# Substitutions in a minibinder against a bacterial isochorismatase-like protein

The target was a bacterial isochorismatase-like domain-containing protein.

Target sequence: MLVRNQTILVLVDVQEKLLPVMHQSEKLLKNLEILVEGATILDIPIIWLEQYPKGLGPTVPSLKALLQAAEISPLEKMTFSGVPHPQFQAILEQQPEAHFVVAGIETHVCVYQTVRDLLLLDREVEVVSDAVASRVEPNIELGLNKMIQLGANLTSVEMVLFELLESAEDAKFKEISRLIR

Starting minibinder, the first template: MTYLELLREFVERVKRRYRAAGASSYYALYRAAVEAERVSAALYPFLARERFRELREIIRDLR

Structure prediction before any mutation:
Amino acid sequence: MLVRNQTILVLVDVQEKLLPVMHQSEKLLKNLEILVEGATILDIPIIWLEQYPKGLGPTVPSLKALLQAAEISPLEKMTFSGVPHPQFQAILEQQPEAHFVVAGIETHVCVYQTVRDLLLLDREVEVVSDAVASRVEPNIELGLNKMIQLGANLTSVEMVLFELLESAEDAKFKEISRLIR
Amino acid sequence: MTYLELLREFVERVKRRYRAAGASSYYALYRAAVEAERVSAALYPFLARERFRELREIIRDLR
Repeated sequence: MLVRNQTILVLVDVQEKLLPVMHQSEKLLKNLEILVEGATILDIPIIWLEQYPKGLGPTVPSLKALLQAAEISPLEKMTFSGVPHPQFQAILEQQPEAHFVVAGIETHVCVYQTVRDLLLLDREVEVVSDAVASRVEPNIELGLNKMIQLGANLTSVEMVLFELLESAEDAKFKEISRLIR
Repeated sequence: MTYLELLREFVERVKRRYRAAGASSYYALYRAAVEAERVSAALYPFLARERFRELREIIRDLR
């Protein structure tokens, strides 16, 4: 079960030129918005990744606004995995007990390679199955299945947020429930 | 010497090479893990899940 002081959200490459062509992109974006806002409400650290933003554009406006309001800056990368990034490496070294929750695009490319690297470093990884996508559904299924085989767990936006809350008596319960409905 | 002992020794040698080239300790471990995974996959392609799990255990012990 996820614990707030040991959980880091990794948001992978949800950029303006990529998102519109993803399978069920409108539902995906809604789920990502709930996840990111929920994480900020619960004070969950977020690693914000962008692939080649000069060519692929910035993170979509709604997520960018949430992340900037939380004073988070993007980590720009040319590798498909986020793990080689020096700031990602520093977090890994400084947070040896952290468990990673991974969401974003594409399931079978940058998400998969980031998750594989985290697993190779023997980290606990949960993939948010309703907050990841690829352009076509078969690549979503292949990516998820491959990550499970390597030792990742699957989760959902609601599972993440309710695990972090733990109790309906938590001070943040009403805010989180309003996001999910 | 067992296969796992040889694999650990490989990880440590590659880590030392990256350290000698100026990499941080954690980045050197990361690079060594990537190289060890590729070598183990080339030698035992039909055991990839088991080899990946065993490598994760080696990396955990060396972190």

No experimental measurements were used; all structures and binding effects are computational predictions.

## Ala33Gly/Arg49Gln/Ile59Val/Arg60Glu

The first candidate was Ala33Gly/Arg49Gln/Ile59Val/Arg60Glu, and its predicted binding was far weaker than the template's. No reliable pose emerged. In the template, Ala33 in binder helix 2 had rested on target Leu120, while Arg49, Ile59 and Arg60 in helix 3 had met target Gln149, Leu121 and Asp122, respectively. Glycine and valine offer the leucines less nonpolar surface, and Glu60 would replace a salt bridge with like charges. Any of these could have contributed, and the template was kept.

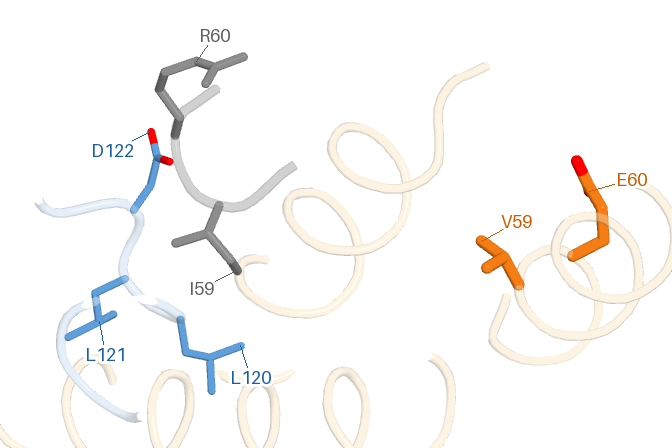
Ile59Val and Arg60Glu, laid onto the template's pose near target Leu120, Leu121 and Asp122, with old side chains gray, new ones orange and target residues blue. Each close-up shows one of several predicted models, with close polar atoms joined by dashes; some don't hold up in repeat predictions, and the text doesn't count them.

## Ser24Pro/Glu37Asn/Val39Leu/Arg49Thr

For target binding, Ser24Pro/Glu37Asn/Val39Leu/Arg49Thr was predicted to be beneficial. Asn37 in helix 2 kept the packing on target Leu120 but gave up the salt bridge that Glu37 had made with target Arg116. Thr49 only grazed target Gln149. Binder positions 24, in a loop, and 39, in helix 2, had no lasting target contact before or after. The contacts therefore did not explain the gain, although they showed that the salt bridge was dispensable here. This candidate became the template.

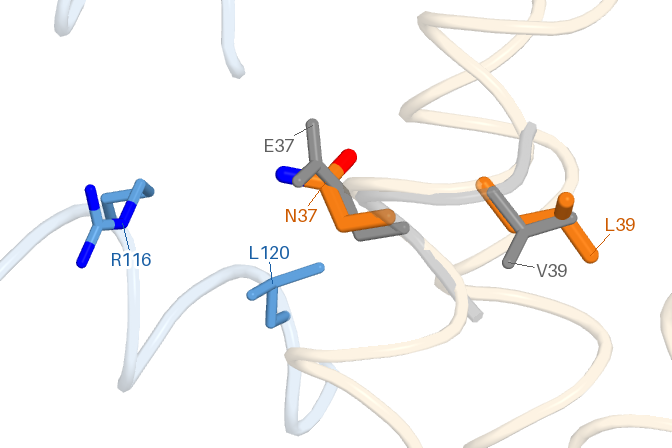
Glu37Asn and Val39Leu, with target Arg116 and Leu120.

## Phe52Leu

In the Phe52Leu candidate, predicted recognition of the target was poorer than in the template. Phe52 in binder helix 3 had lain against target Arg116, Leu119, Leu120 and Leu150, a largely nonpolar patch. Leucine reached only Leu120 and Leu150, and a new hydrogen bond from binder Thr49 to the backbone of target Gln149 did not compensate. Hydrophobicity alone was apparently insufficient without the ring's broad shape, and Phe52 was retained.

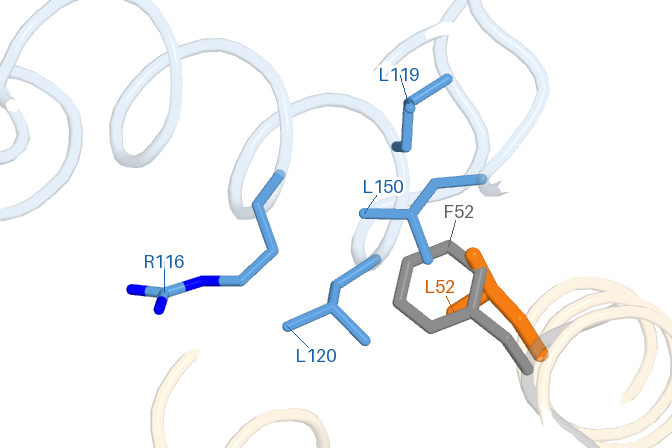
Phe52Leu, with target Arg116, Leu119, Leu120 and Leu150.

## Ala42Gly

With Ala42Gly in place, predicted binding stayed about level. This binder loop position made no persistent contact with the target as either residue, so removing the methyl group cost no interface packing. The substitution was not carried forward.

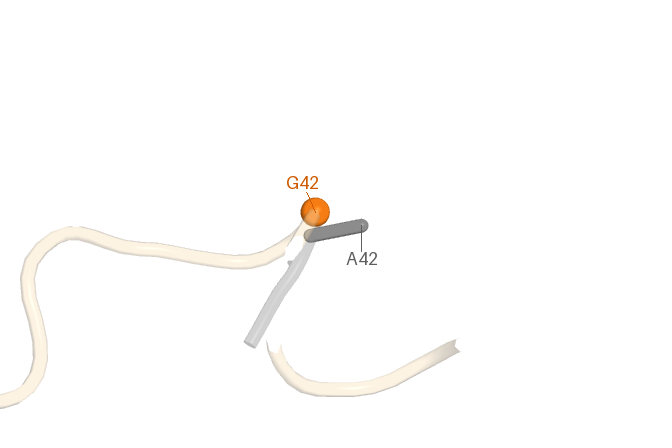
Ala42Gly, with no target residue close enough to be drawn.

## Tyr26Glu/Phe52Met/Arg56Gly/Ile59Leu

The candidate assessed next, Tyr26Glu/Phe52Met/Arg56Gly/Ile59Leu, was predicted to bind far more weakly than the template. Its placement was uncertain. Tyr26 in binder helix 2 had packed on target Leu92, Glu93 and Leu121 and hydrogen-bonded to target Arg123; glutamate would remove the ring and bring negative charge near Glu93. Arg56 in helix 3 had formed a salt bridge with target Asp122 and hydrogen bonds to the backbone of target Leu119 and Arg123, which glycine has no side chain to make. Nonpolar contacts at binder positions 52 and 59 were also open to change, so no single cause could be assigned. The template stood.

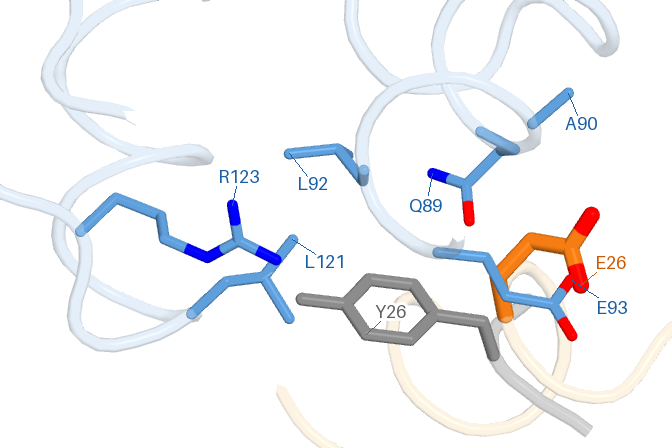
Tyr26Glu, with target Gln89, Ala90, Leu92, Glu93, Leu121 and Arg123.

## Phe52Leu/Leu55Thr/Ile59Val/Arg60Glu

As far as predicted binding went, Phe52Leu/Leu55Thr/Ile59Val/Arg60Glu was strongly detrimental. The complex could not be modelled with confidence. Phe52Leu alone had been less damaging, suggesting that the other helix 3 substitutions added to the loss. Binder Leu55 and Ile59 had covered target Leu120 and Leu121, and their replacements were smaller and, for threonine, more polar. Glu60 again removed the positive partner of target Asp122. None was adopted.

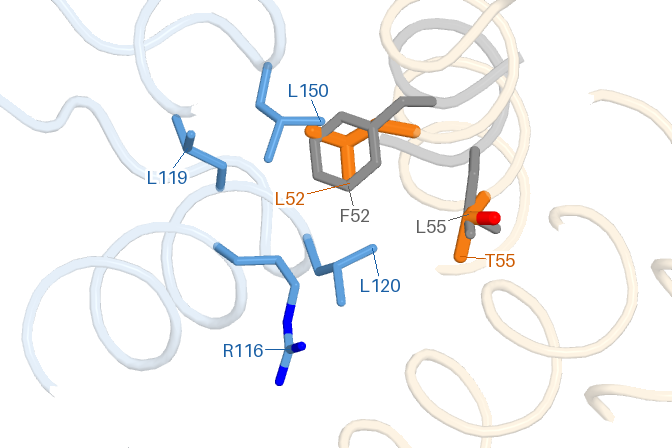
Phe52Leu and Leu55Thr, with target Arg116, Leu119, Leu120 and Leu150.

## Phe52Gln

The Phe52Gln candidate was predicted to recognize the target far less well than the template. Gln52 merely brushed target Leu120 and Leu150 and no longer packed on target Arg116 or Leu119. The effect spread along binder helix 3: Leu55 lost its contact with target Leu120, and Arg56 its hydrogen bond to the target Arg123 backbone. A polar amide is a poor match for leucines, and these further losses suggested that Phe52 also helped seat its neighbors. Phenylalanine was kept.

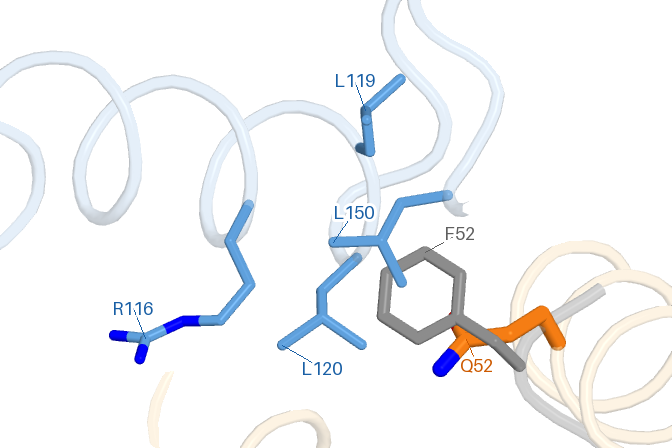
Phe52Gln, with target Arg116, Leu119, Leu120 and Leu150.

## Tyr26Ser/Thr49Val/Phe52His/Arg60His

With Tyr26Ser/Thr49Val/Phe52His/Arg60His, predicted binding fell sharply. No dependable binding geometry was found. Serine is too short to cover the target surface that Tyr26 had occupied. His52 offered a smaller, more polar ring to the target's leucine patch, and His60, mostly uncharged at neutral pH, would poorly replace the salt bridge to target Asp122. Binder Thr49 had had little contact to lose. These effects could not be separated, and the template was unchanged.

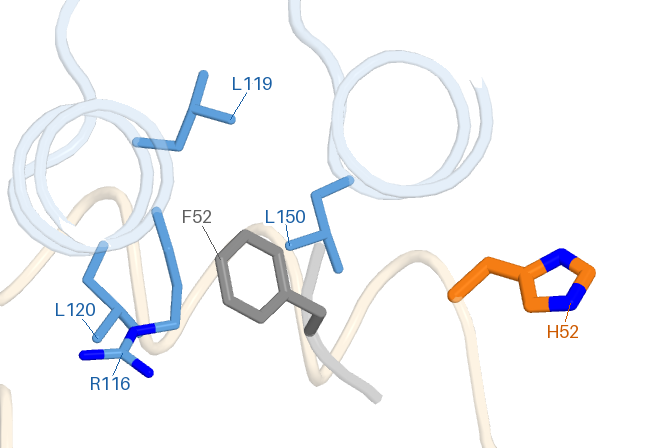
Phe52His, laid onto the template's pose, with target Arg116, Leu119, Leu120 and Leu150.

## Tyr26Leu/Ala33Trp/Asn37Ile/Arg63Lys

For the Tyr26Leu/Ala33Trp/Asn37Ile/Arg63Lys candidate, computed binding was much weaker than for the template. Its pose was unresolved. Leu26 lacked the hydroxyl for hydrogen bonding to target Arg123. Binder Ala33 had lightly touched target Leu120, with Asn37 packed on the same residue, so tryptophan and isoleucine may have crowded this spot. The binder's terminal Arg63 had hydrogen-bonded to the backbone of target Leu121 and Asp122 while lying near the like charge of target Arg123, a conflict that lysine would preserve. The set was discarded.

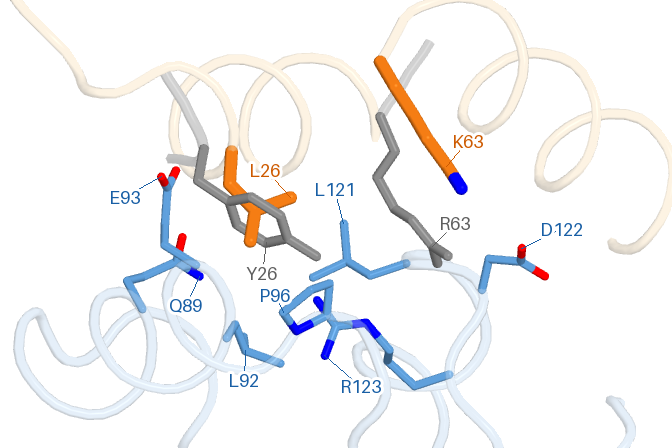
Tyr26Leu and Arg63Lys, with target Gln89, Leu92, Glu93, Pro96, Leu121, Asp122 and Arg123.

## Ala33Glu

Ala33Glu was predicted to be highly detrimental to target binding. This substitution alone left the binder without a credible pose, although Ala33 had made only marginal contact with target Leu120. The position probably had little room, and a larger, charged side chain would be costly to bury against leucine. A light contact thus did not imply a tolerant position, and alanine was retained.

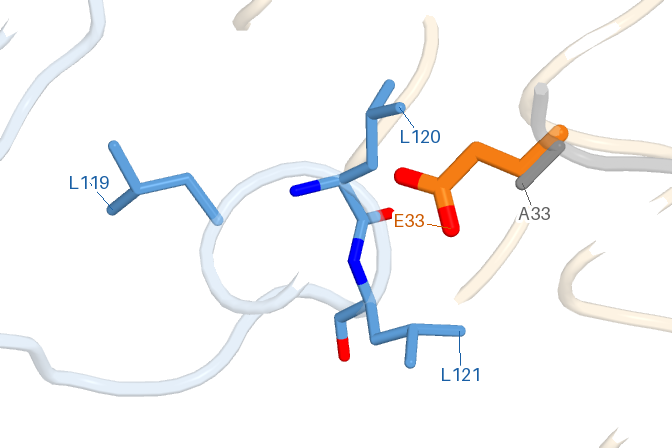
Ala33Glu, laid onto the template's pose, with target Leu119, Leu120 and Leu121.

## Tyr44Pro

In the Tyr44Pro candidate, predicted recognition of the target improved over the template. Neither residue at this binder loop position made sustained contact with the target, so the contacts offered no explanation. Proline restricts backbone motion and may have steadied the loop between helices 2 and 3. This candidate became the template.

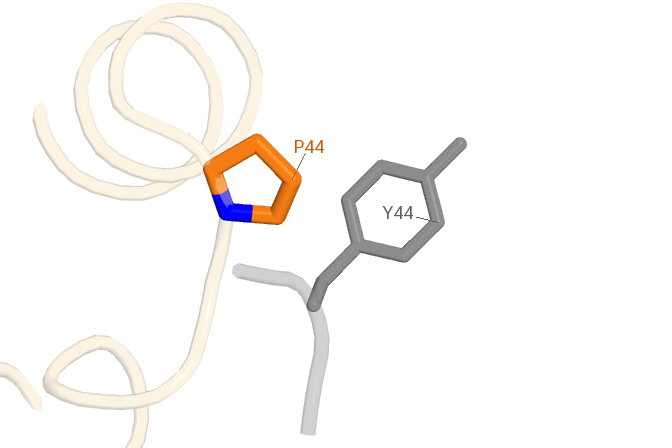
Tyr44Pro, with the old binder laid onto the new pose and no target residue close enough to be drawn.

## Tyr27Thr/Val34Ser/Phe52Trp/Arg63Tyr

Once Tyr27Thr/Val34Ser/Phe52Trp/Arg63Tyr was introduced, predicted binding dropped steeply. The model gave no trustworthy placement. Tyr27 in binder helix 2 had packed on target Pro84 and Gln89, with a backbone hydrogen bond to the latter, and threonine would cover less of that surface. Binder Val34 had only skimmed target Asp117 and Leu120. Tryptophan may have been too bulky for the Phe52 site, while Tyr63 replaced the arginine that had contacted target Leu121 and Asp122. Individual contributions were unknown, and the template was kept.

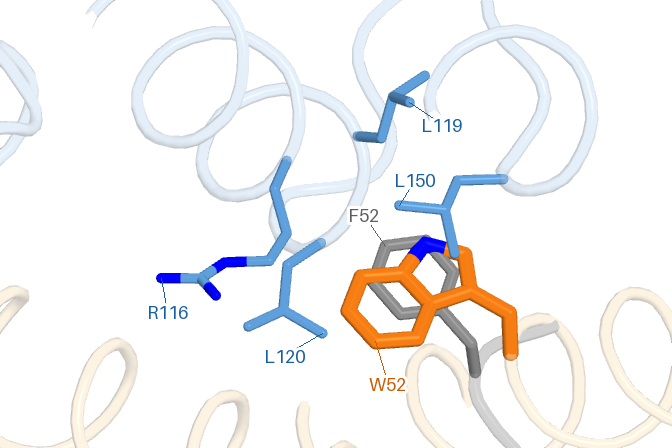
Phe52Trp, with target Arg116, Leu119, Leu120 and Leu150.

## Thr2Ser/Leu47Glu/Thr49Arg/Arg63Ala

The Thr2Ser/Leu47Glu/Thr49Arg/Arg63Ala candidate had stronger predicted binding than the template. Restoring binder Arg49 renewed the packing on target Gln149. Ala63 gave up its predecessor's contacts, including the backbone hydrogen bonds, but also removed a positive side chain from beside target Arg123. Binder Ala33 and Arg56 both gained packing on target Leu120, whereas positions 2 and 47 remained without stable target contact. Closer packing and reduced repulsion were plausible reasons, though no substitution was tested alone. All four were carried into the new template.

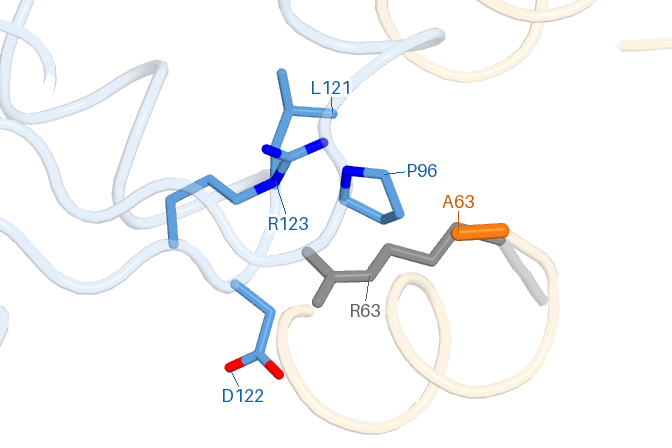
Arg63Ala, with target Pro96, Leu121, Asp122 and Arg123.

## Tyr27Lys/Ala33Leu/Arg49Lys/Arg56Lys

In terms of predicted binding, Tyr27Lys/Ala33Leu/Arg49Lys/Arg56Lys was severely detrimental. No well-defined complex was obtained. Lys27 removed the ring that had lain on target Pro84 and Gln89, and Leu33 added bulk facing target Leu120. Lysine preserved the charge at binder positions 49 and 56, but lacks the guanidinium group that likely let Arg56 engage target Asp122 and the nearby backbone at once. The loss could not be traced to one position, and the template stood.

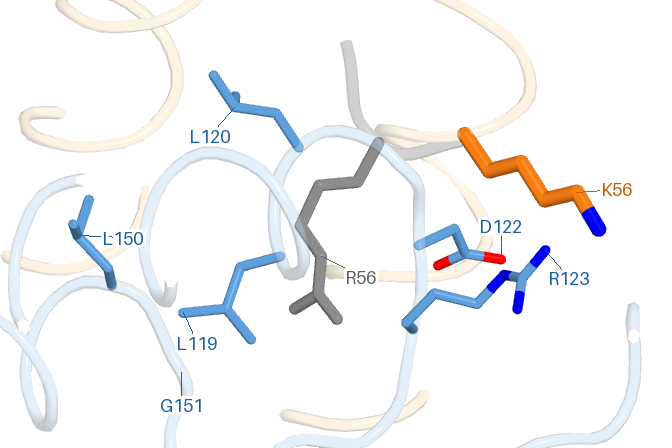
Arg56Lys, with target Leu119, Leu120, Asp122, Arg123, Leu150 and Gly151.

## Tyr30Phe/Ala33Phe/Glu35Gln/Phe52Arg

In the Tyr30Phe/Ala33Phe/Glu35Gln/Phe52Arg candidate, modelled recognition of the target was far poorer than in the template. Its position on the target was indeterminate. Tyr30 in binder helix 2 had packed on target Val83, Pro84, Asp117 and Leu121 and hydrogen-bonded to Asp117, a bond the phenylalanine ring cannot make. Phe33 enlarged the side chain facing target Leu120, and Arg52 would bring positive charge to the leucine patch beside target Arg116. Binder Glu35 had made no regular target contact. Several causes were possible, and nothing was carried forward.

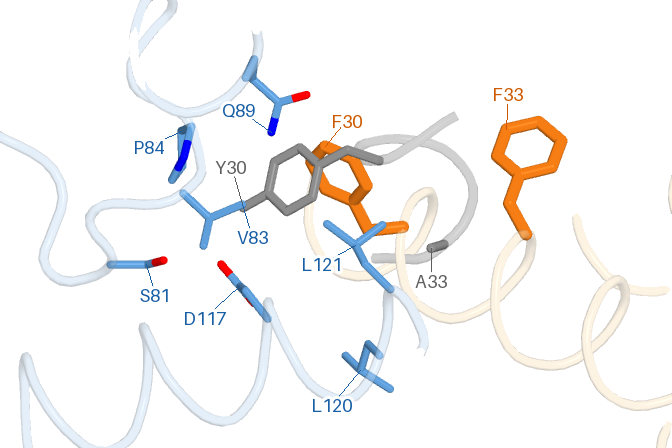
Tyr30Phe and Ala33Phe, with target Ser81, Val83, Pro84, Gln89, Asp117, Leu120 and Leu121.

## Arg31Met

With Arg31Met in place, predicted binding was essentially unchanged. Although next to Tyr30 in binder helix 2, neither arginine nor methionine consistently touched the target, which may explain why the charge mattered little. Arg31 was retained.

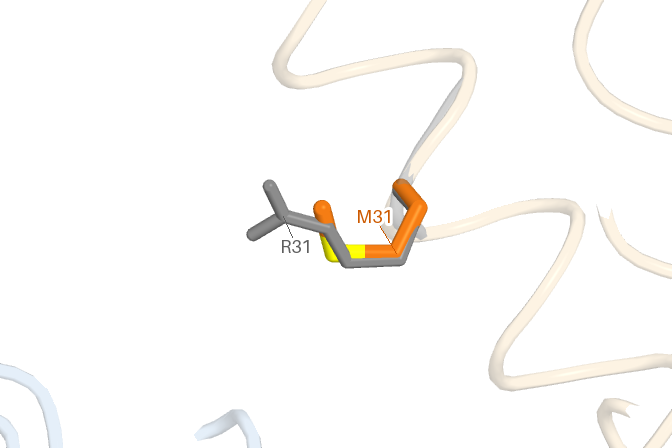
Arg31Met, with no target residue close enough to be drawn.

## Resulting design

The best design differed from the start by Thr2Ser/Ser24Pro/Glu37Asn/Val39Leu/Tyr44Pro/Leu47Glu/Arg63Ala. It was predicted to bind far better than the starting minibinder, and its interface was modelled with confidence.

Final sequence: MSYLELLREFVERVKRRYRAAGAPSYYALYRAAVEANRLSAALPPFEARERFRELREIIRDLA

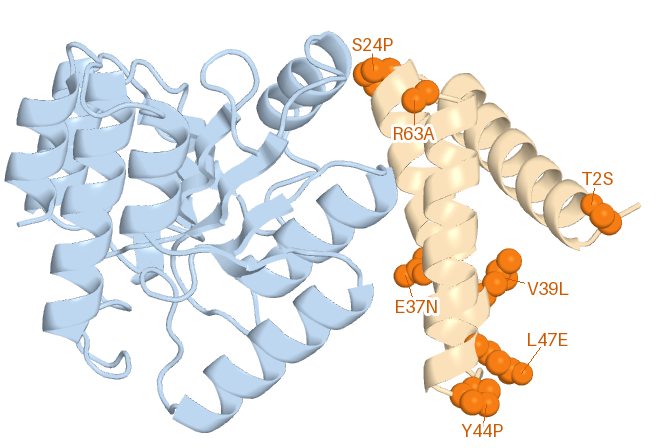
The whole final complex, with the target pale blue, the binder pale orange and side chains that differ from the start shown as orange spheres.

## What the predictions favored

The predictions favored nonpolar coverage of target Leu119, Leu120, Leu121 and Leu150, bordered by polar contacts. Single substitutions gave the clearest evidence: binder position 52 favored phenylalanine over leucine and especially glutamine, and position 33 favored small, nonpolar alanine over glutamate. Every other replacement at these positions also occurred in a candidate with much weaker predicted binding.

The remaining preferences rested on contacts and combined substitutions. In binder helix 2, they pointed to tyrosines: Tyr26 for target Leu92, Glu93, Leu121 and Arg123, Tyr27 for target Pro84 and Gln89, and Tyr30 for the target surface around Val83 and the hydrogen bond to Asp117. In helix 3, they pointed to aliphatic Leu55 and Ile59 on target Leu120 and Leu121, and to Arg56 and Arg60 paired with target Asp122. Binder Asn37 and Arg49 added packing, but neither a salt bridge at 37 nor arginine at 63 was required. Away from the interface, proline was favored at loop position 44.

Overall, the predictions argued against bulk or charge at binder position 33, smaller or polar residues at 52, loss of the interface tyrosines, and negative charge facing target Asp122.